Our target was a response regulatory domain-containing protein from Sphingobacterium, with this sequence: MHQHTLIVDDNRLNHFILDFLLRNSNSEIQPISYYNGFEVIEKLKQSDGPQEKFLIFLDINMPVINGWQVLEFIEESDLLENIKVIILTSEVTPQIKNRAFSYNSVINFVEKPINKEKIMELIDCE

The binder was a 120-residue nanobody that began as: QVQLQESGGGLVQAGGSLRLSCAASGSIFRILAMGWYRQAPGKEREQVAGISSDGEIKYADSVKGRFTISRDNDTVYLQMNSLKPEDTAVYYCAALVILSRSSGRKDLYWGQGTQVTVSS

Modelled complex:
Amino acid sequence: MHQHTLIVDDNRLNHFILDFLLRNSNSEIQPISYYNGFEVIEKLKQSDGPQEKFLIFLDINMPVINGWQVLEFIEESDLLENIKVIILTSEVTPQIKNRAFSYNSVINFVEKPINKEKIMELIDCE
Amino acid sequence: QVQLQESGGGLVQAGGSLRLSCAASGSIFRILAMGWYRQAPGKEREQVAGISSDGEIKYADSVKGRFTISRDNDTVYLQMNSLKPEDTAVYYCAALVILSRSSGRKDLYWGQGTQVTVSS
């Protein structure tokens, strides 16, 4: 089983921070960056089949195609069993958290800013 | 099935303008978002602009202030002003749609692309 780690966020600084933290936590992790919902949906549609697994760090607040629409795409897709999502967001309410966990792909919900200690916990959980 | 057809590309001198259009056709239930992407030779495809069904708009930093995206029903437009040689690329239209309301299935479609060439 081989897992692909994706970072999906429209803010380039968030990619730099998270990519740095992931690589320093596990040197075998080579995250792939997507800066909008169109790109990540295209990637997921092009999956090499049921043997590929994805761990996606997903920002909710993206313009045009937001994280909720990405989650809805995943929920409706044949890939659902192969995709795990960690939500990263700076705006947290109980309502947003409850909505996030209503999606079967979501395994964790984390408030920004994220640090190395939290990344280590998330990687161990997947 | 949804088909996206771009038009309006061509050759233009630096400082000039072009207007791209992309018409969606076929049996579509609702368009959630449309956008423009471009791919220059030897580079990865990048987002240029996007517009959601509720009117939210995003531009790439490299085109902000020069390009304007707009939408009229199932057609999206990209007005490109003050064009530069680095804007030379194949421009692609993309749309995220709901194919059936009862199933709620979302799918992403791409056009075939239209060449924009900006001479110095």
């Amino acid at each position: 089983m081989h897992q692909h780690t994706l970072i999906v966020d429209d803010n380039r600084l968030n990619h730099f921070i998270l990519d740095f933290l992931l690589r320093n936590s596990n040197s075998e992790i080579q995250p792939i960056s997507y800066y909008n919902g169109f790109e990540v949906i295209e990637k997921l549609k092009q999956s090499d089949g049921p043997q590929e697994k994805f761990l996606i760090f997903l920002d909710i607040n993206m313009p045009v195609i937001n994280g909720w629409q990405v989650l809805e795409f995943i929920e409706e897709s044949d890939l659902l069993e192969n995709i795990k999502v960690i939500i990263l967001t700076s705006e947290v309410t109980p309502q947003i958290k409850n909505r996030a966990f209503s999606y079967n792909s979501v395994i964790n919900f984390v408030e920004k800013p994220i640090n190395k200690e939290k990344i280590m916990e998330l990687i161990d959980c997947e | 099935q949804v088909q996206l057809q771009e038009s309006g590309g061509g050759l233009v001198q630096a400082g000039g303008s072009l207007r791209l259009s992309c018409a969606a056709s076929g049996s579509i239930f609702r368009i959630l978002a449309m956008g423009w992407y471009r791919q220059a030779p030897g580079k990865e495809r990048e987002q240029v602009a996007g517009i959601s069904s509720d009117g939210e708009i995003k531009y790439a930093d490299s085109v902000k202030g020069r390009f304007t995206i707009s939408r009229d029903n199932d057609t999206v437009y990209l007005q490109m002003n003050s064009l530069k040689p680095e804007d030379t690329a194949v421009y692609y239209c993309a749309a995220l749609v709901i194919l059936s309301r009862s199933s709620g299935r979302k799918d992403l479609y791409w056009g075939q692309g239209t060449q924009v060439t900006v001479s110095s």

The site combined the target's helical residues Phe38, Glu39, Ile41, Glu42, Lys45, Gln69, Glu72, Phe73 and Glu76 with its loop residues Asp10, Asn36, Pro63, Val64 and Ile65. Numbering runs sequentially along each chain, without an antibody scheme.

All structures and binding effects here were computed, and none was measured. Every replacement was in the nanobody, and each mutant was built from and compared with the best design so far, the reference.

## Mutant 1: CDR2 and CDR3

Lys58Met/Arg105Met/Leu108Lys was disfavored by the calculation. It removed two positive charges and added one elsewhere, but neither this mutant nor the starting design could be placed reliably on the target, so contacts offered no explanation.

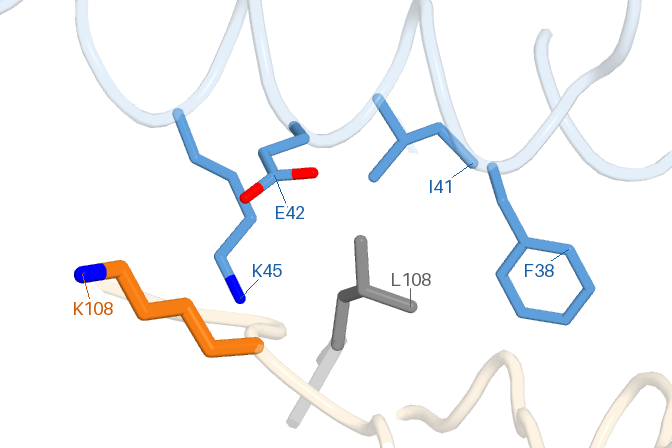
Leu108Lys, with the old side chain gray and the new one orange, near target Phe38, Ile41, Glu42 and Lys45 in blue. Each close-up shows one of several predicted models, with close polar atoms joined by dashes; the text follows the consensus of the predictions, so the two can differ.

## Mutant 2: Position 105

Arg105Pro raised predicted affinity and became the reference. The nanobody now had a credible binding mode, although Pro105 in CDR3 only grazed target Glu76. Proline restricts the backbone, so the benefit may have come through loop shape.

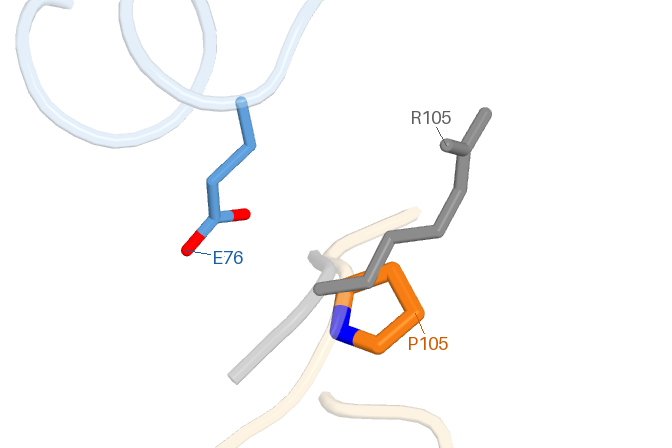
Arg105Pro beside target Glu76.

## Mutant 3: Position 50

With Gly50Tyr, predicted affinity fell sharply. This CDR2 glycine had just brushed target Val64, and the mutant had no dependable placement. There was probably too little room for a ring.

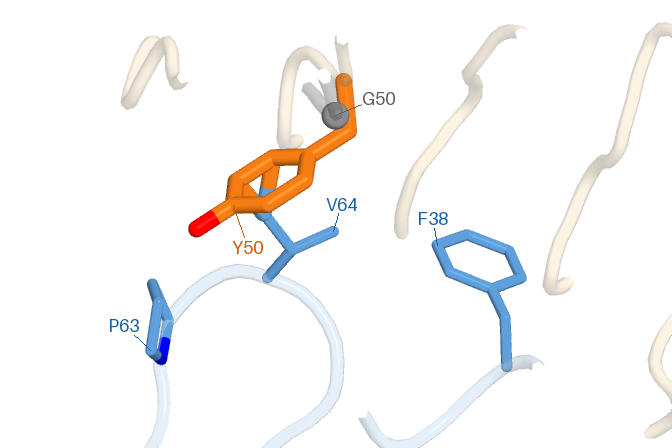
Gly50Tyr with target Phe38, Pro63 and Val64.

## Mutant 4: Position 96

Leu96Met lowered predicted affinity. The CDR3 leucine had rested against target Ile41 and Ile65, whereas methionine left the complex uncertain. Both are hydrophobic, which suggested that shape or flexibility also mattered.

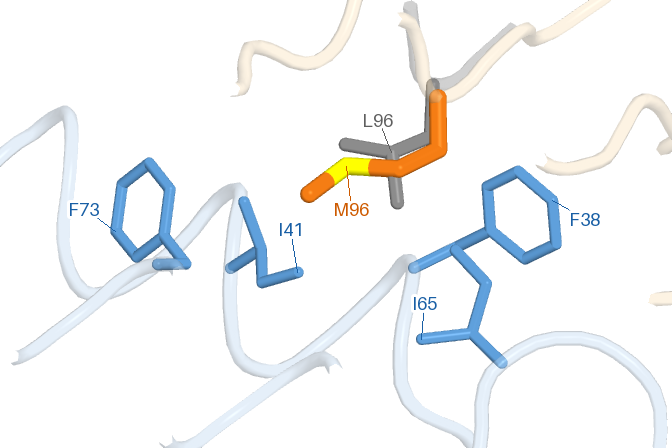
Leu96Met with target Phe38, Ile41, Ile65 and Phe73.

## Mutant 5: All three CDRs

Met34Ser/Asp54Gly/Ala94Val was favored by the calculation, and all three replacements were carried forward. Val94 met target Phe38 as alanine had, with more nonpolar surface to offer. Position 34 still only skimmed target Phe38 and Val64, and position 54 still made no lasting contact.

In the nanobody framework, Tyr37 gained a hydrogen bond to target Glu39, while Gln47 lost its packing against target Asn36. No single replacement could be credited.

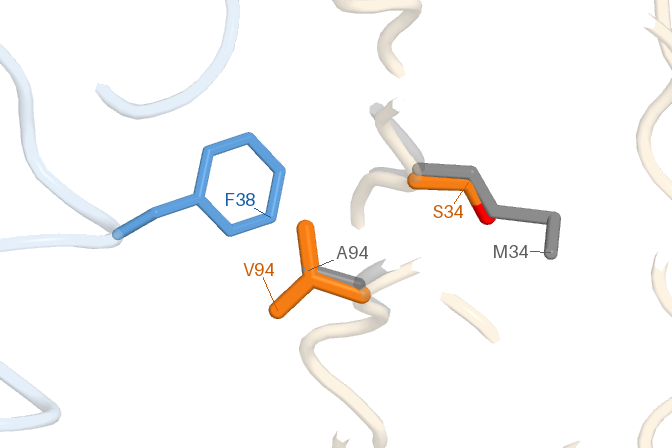
Met34Ser/Ala94Val near target Phe38.

## Mutant 6: Position 33

Ala33Lys gave much lower predicted affinity. The CDR1 alanine had nestled against target Phe38 and Ile65, and with lysine no convincing complex emerged. A long, charged side chain probably suited neither the space nor its oily lining.

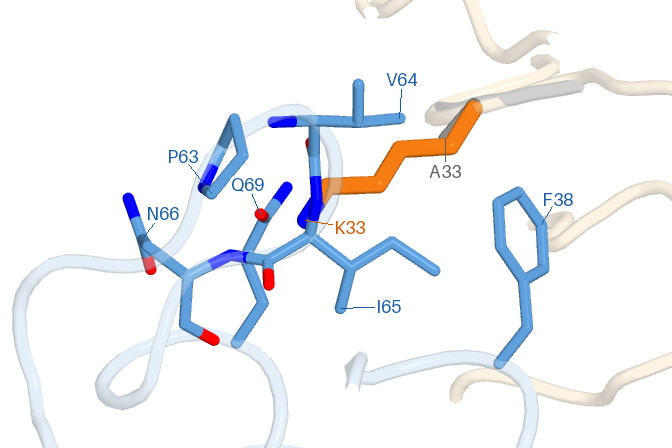
Ala33Lys, overlaid on the reference pose, near target Phe38, Val64 and Ile65.

## Mutant 7: Along CDR3

Leu96Ile/Gly104Ala/Leu108Arg was strongly disfavored by the calculation, and its placement was unreliable. Nanobody Leu108 had lain against target Phe38, Ile41 and Glu42, with a backbone hydrogen bond to Lys45, so arginine may have disturbed a largely nonpolar contact. Altered branching at 96, against target Ile41 and Ile65, or lost flexibility at 104 could also have contributed.

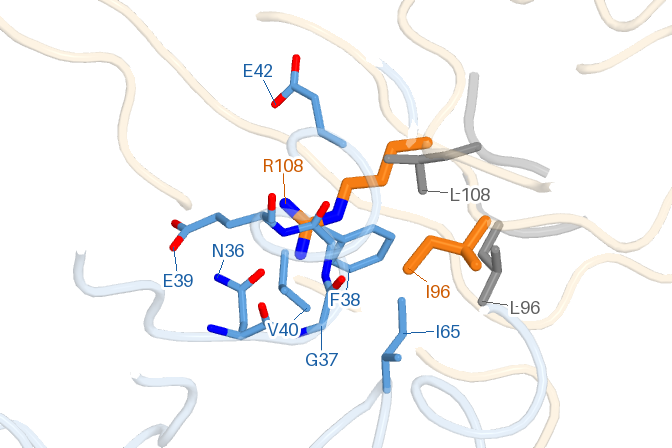
Leu96Ile/Leu108Arg, overlaid on the reference pose, near target Phe38, Glu42 and Ile65.

## Mutant 8: Position 106

With Lys106Phe, predicted affinity fell. The CDR3 lysine had formed salt bridges with target Glu72 and Glu76, plus a backbone hydrogen bond to Glu76. Phenylalanine instead leaned on target Gln69, Glu72 and Phe73, and that packing apparently did not repay the lost polar interactions.

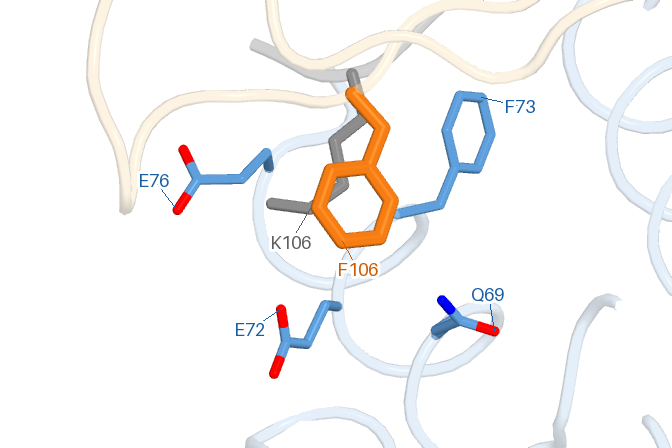
Lys106Phe with target Gln69, Glu72, Phe73 and Glu76.

## Mutant 9: Positions 52, 95 and 108

For Ser52Phe/Ala95Tyr/Leu108Asp, predicted affinity was far lower, and the binding mode was unresolved. Rings replaced small residues beside target Val64 and Phe38, while aspartate put a negative charge where leucine had met target Phe38, Ile41 and Glu42. Crowding, lost hydrophobic contact and charge repulsion were all plausible causes.

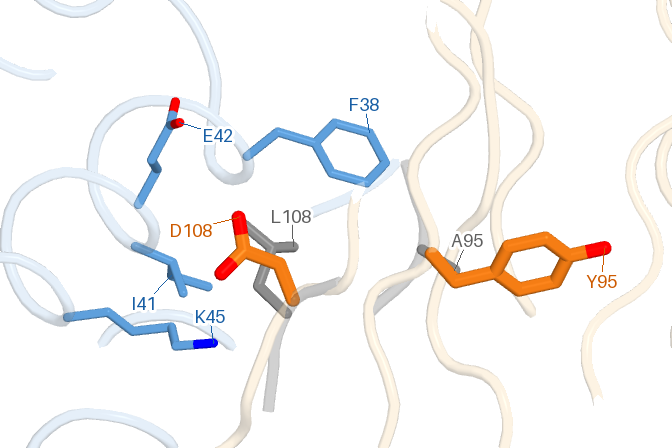
Ala95Tyr/Leu108Asp, overlaid on the reference pose, with target Phe38, Ile41, Glu42 and Lys45.

## Mutant 10: Positions 51, 52 and 105

Ile51Phe/Ser52Asn/Pro105Tyr was disfavored by the calculation. Asn52 kept the contact with target Val64 and added a hydrogen bond to its backbone, while positions 51 and 105 stayed marginal. However, nanobody Tyr37 lost its bond to target Glu39, so a local gain may have been outweighed elsewhere.

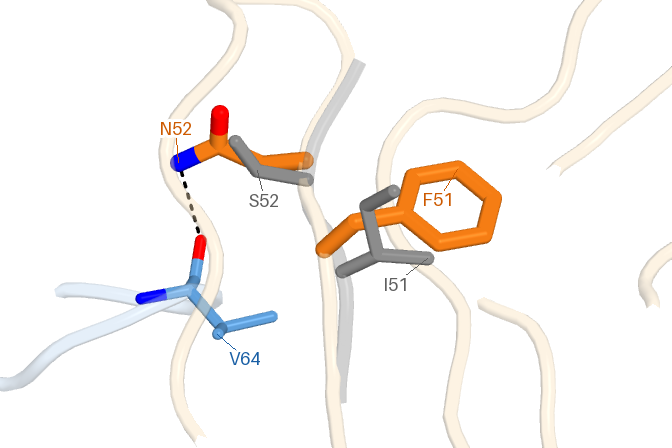
Ile51Phe/Ser52Asn beside target Val64.

## Mutant 11: Position 96

With Leu96Phe, predicted affinity rose sharply, and this mutant became the reference. Phenylalanine kept leucine's contacts with target Ile41 and Ile65 and also reached Phe73. The larger, rigid ring probably filled this hydrophobic patch more completely.

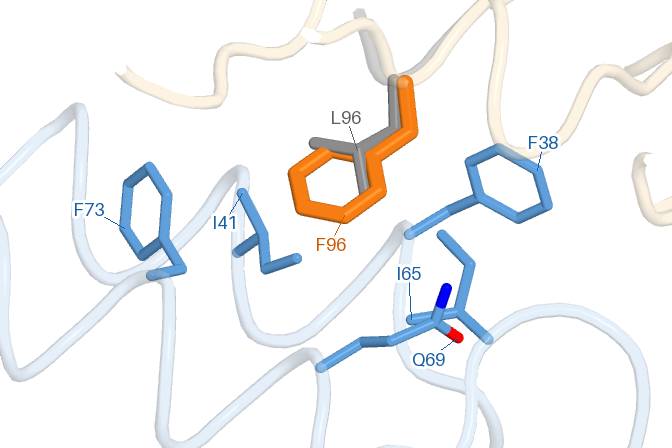
Leu96Phe with target Ile41, Ile65 and Phe73.

## Mutant 12: Position 51

Ile51Thr gave lower predicted affinity. Both side chains made only glancing contact with target Val64, so the interface did not explain the result. Isoleucine may have helped support CDR2 from within.

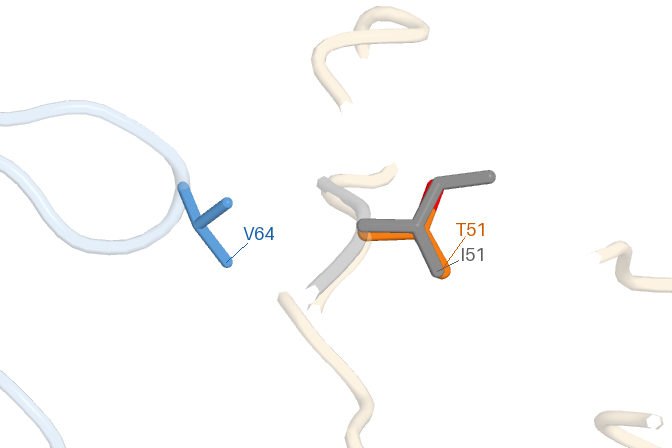
Ile51Thr near target Val64.

## Mutant 13: Position 58

Lys58Val left predicted affinity essentially unchanged, and the reference kept its lysine. That CDR2 residue had touched target Pro63, while valine touched both Pro63 and Val64. The positive charge seemed dispensable, and the added contact brought no clear benefit.

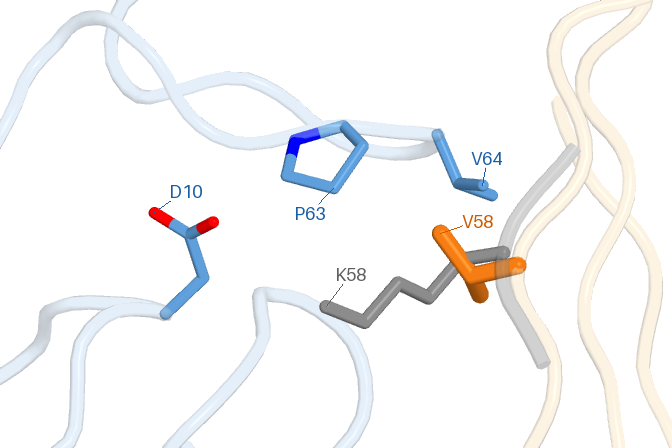
Lys58Val with target Asp10, Pro63 and Val64.

## Mutant 14: CDR1 and CDR3

Leu32Arg/Ser34Glu/Leu108Phe was heavily disfavored by the calculation and yielded no trustworthy complex. Charges appeared at 32, near target Gln69, and at 34, near the nonpolar target residues Phe38 and Val64. Either could have been costly, as could fitting a ring into the space held by nanobody Leu108.

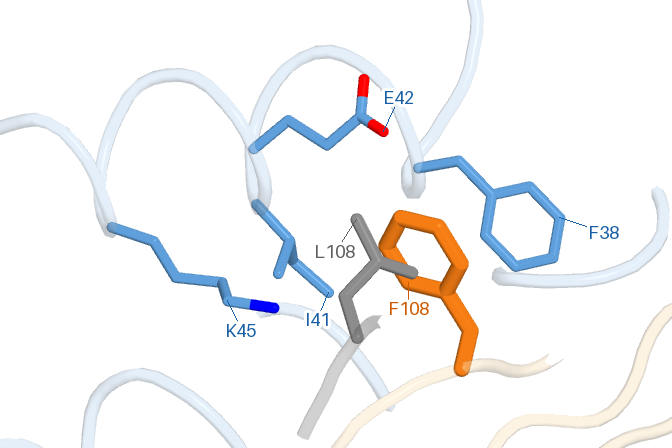
Leu108Phe with target Phe38, Ile41, Glu42 and Lys45.

## Mutant 15: Position 96

Phe96Val made predicted affinity fall steeply. The ring had spanned target Ile41, Ile65 and Phe73, and without it the nanobody's placement became uncertain. Valine, though hydrophobic, was probably too short to cover that patch.

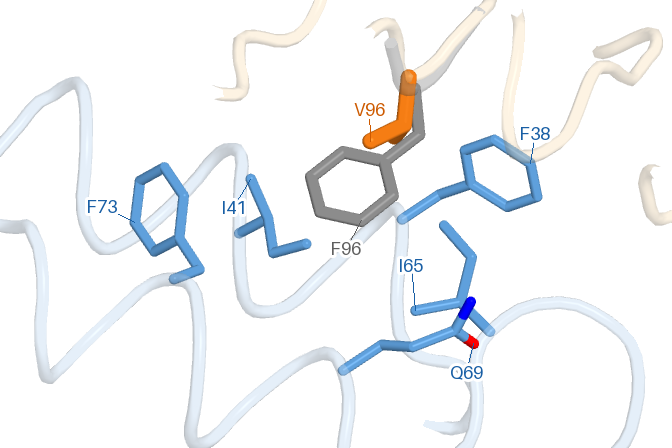
Phe96Val with target Ile41, Ile65 and Phe73.

## Mutant 16: Positions 56, 58 and 96

Glu56Lys/Lys58Trp/Phe96Ile had much lower predicted affinity and no well-defined binding mode. Nanobody Glu56 and Lys58 had both contacted target Pro63, and Glu56 had hydrogen-bonded to the backbone of target Val64. Losing the ring at 96 was a likely cause, but could not be separated from the charge reversal and added bulk in CDR2.

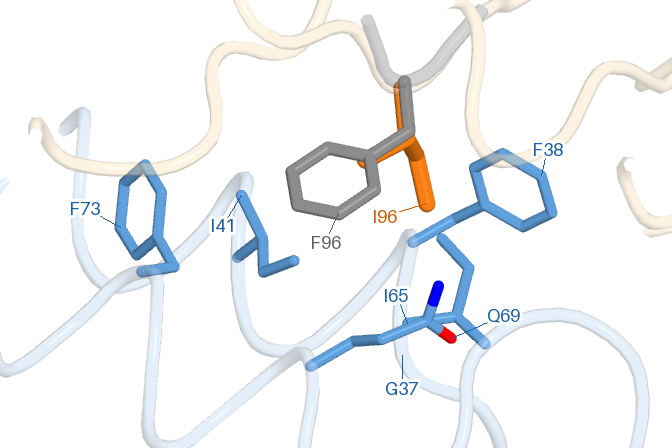
Phe96Ile, overlaid on the reference pose, with target Ile41, Ile65 and Phe73.

## Mutant 17: Positions 34, 96 and 106

With Ser34Met/Phe96Leu/Lys106Tyr, predicted affinity fell a long way. Leu96 no longer reached target Phe73, and Tyr106 traded the salt bridges to target Glu72 and Glu76 for packing against Gln69, Glu72 and Phe73. Met34 only grazed target Phe38, and nanobody Tyr37 lost its bond to target Glu39. Several losses probably added up.

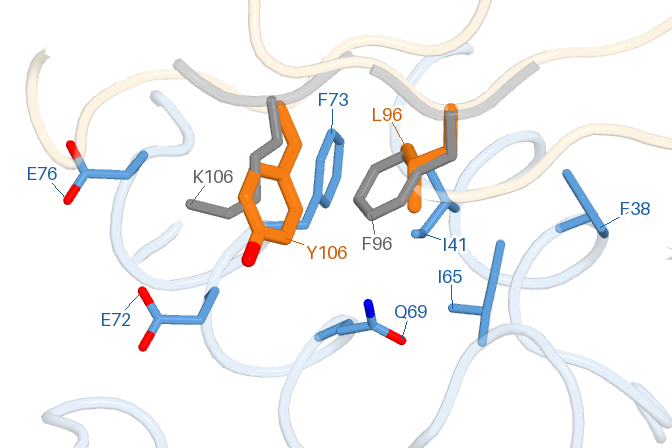
Phe96Leu/Lys106Tyr with target Ile41, Ile65, Glu72, Phe73 and Glu76.

## What the predictions favored

The best design was mutant 11, carrying Met34Ser/Asp54Gly/Ala94Val/Leu96Phe/Arg105Pro. It had a confidently modelled interface and far higher predicted affinity than the start.

Its sequence was: QVQLQESGGGLVQAGGSLRLSCAASGSIFRILASGWYRQAPGKEREQVAGISSGGEIKYADSVKGRFTISRDNDTVYLQMNSLKPEDTAVYYCVAFVILSRSSGPKDLYWGQGTQVTVSS

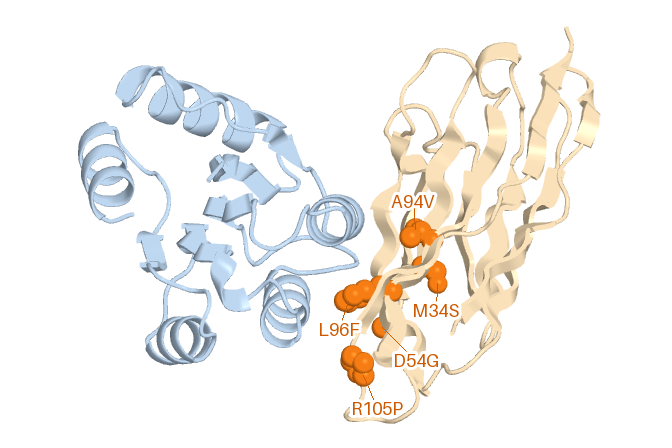
The final complex, with the target pale blue, the nanobody pale orange and side chains that differ from the start as orange spheres.

The predictions favored a closely fitted hydrophobic center. The clearest preference was for phenylalanine at nanobody position 96, spanning target Ile41, Ile65 and Phe73. Around target Phe38, the best design placed a small Ala33 and aliphatic Val94 and Leu108, although the last two positions were never changed alone.

Around that center, the predictions favored complementary polar groups, especially a positive Lys106 facing target Glu72 and Glu76. The model also paired nanobody Asp107 with target Lys45, and framework Arg45 and Trp110 with target Glu42. Nanobody Tyr37 hydrogen-bonded to target Asn36 and Glu39, and nanobody Gln47 to Asn36, but none of these additional pairings was tested by replacement. In CDR2, Ser52, Glu56 and Lys58 covered the target's loop at Pro63 and Val64, with valine tolerated at 58. Despite little contact, proline was preferred to arginine at 105, and isoleucine to threonine at 51.

The calculations argued against a bulky ring at 50, a long charged residue at 33, smaller or more flexible side chains at 96, and trading the charge at 106 for aromatic packing.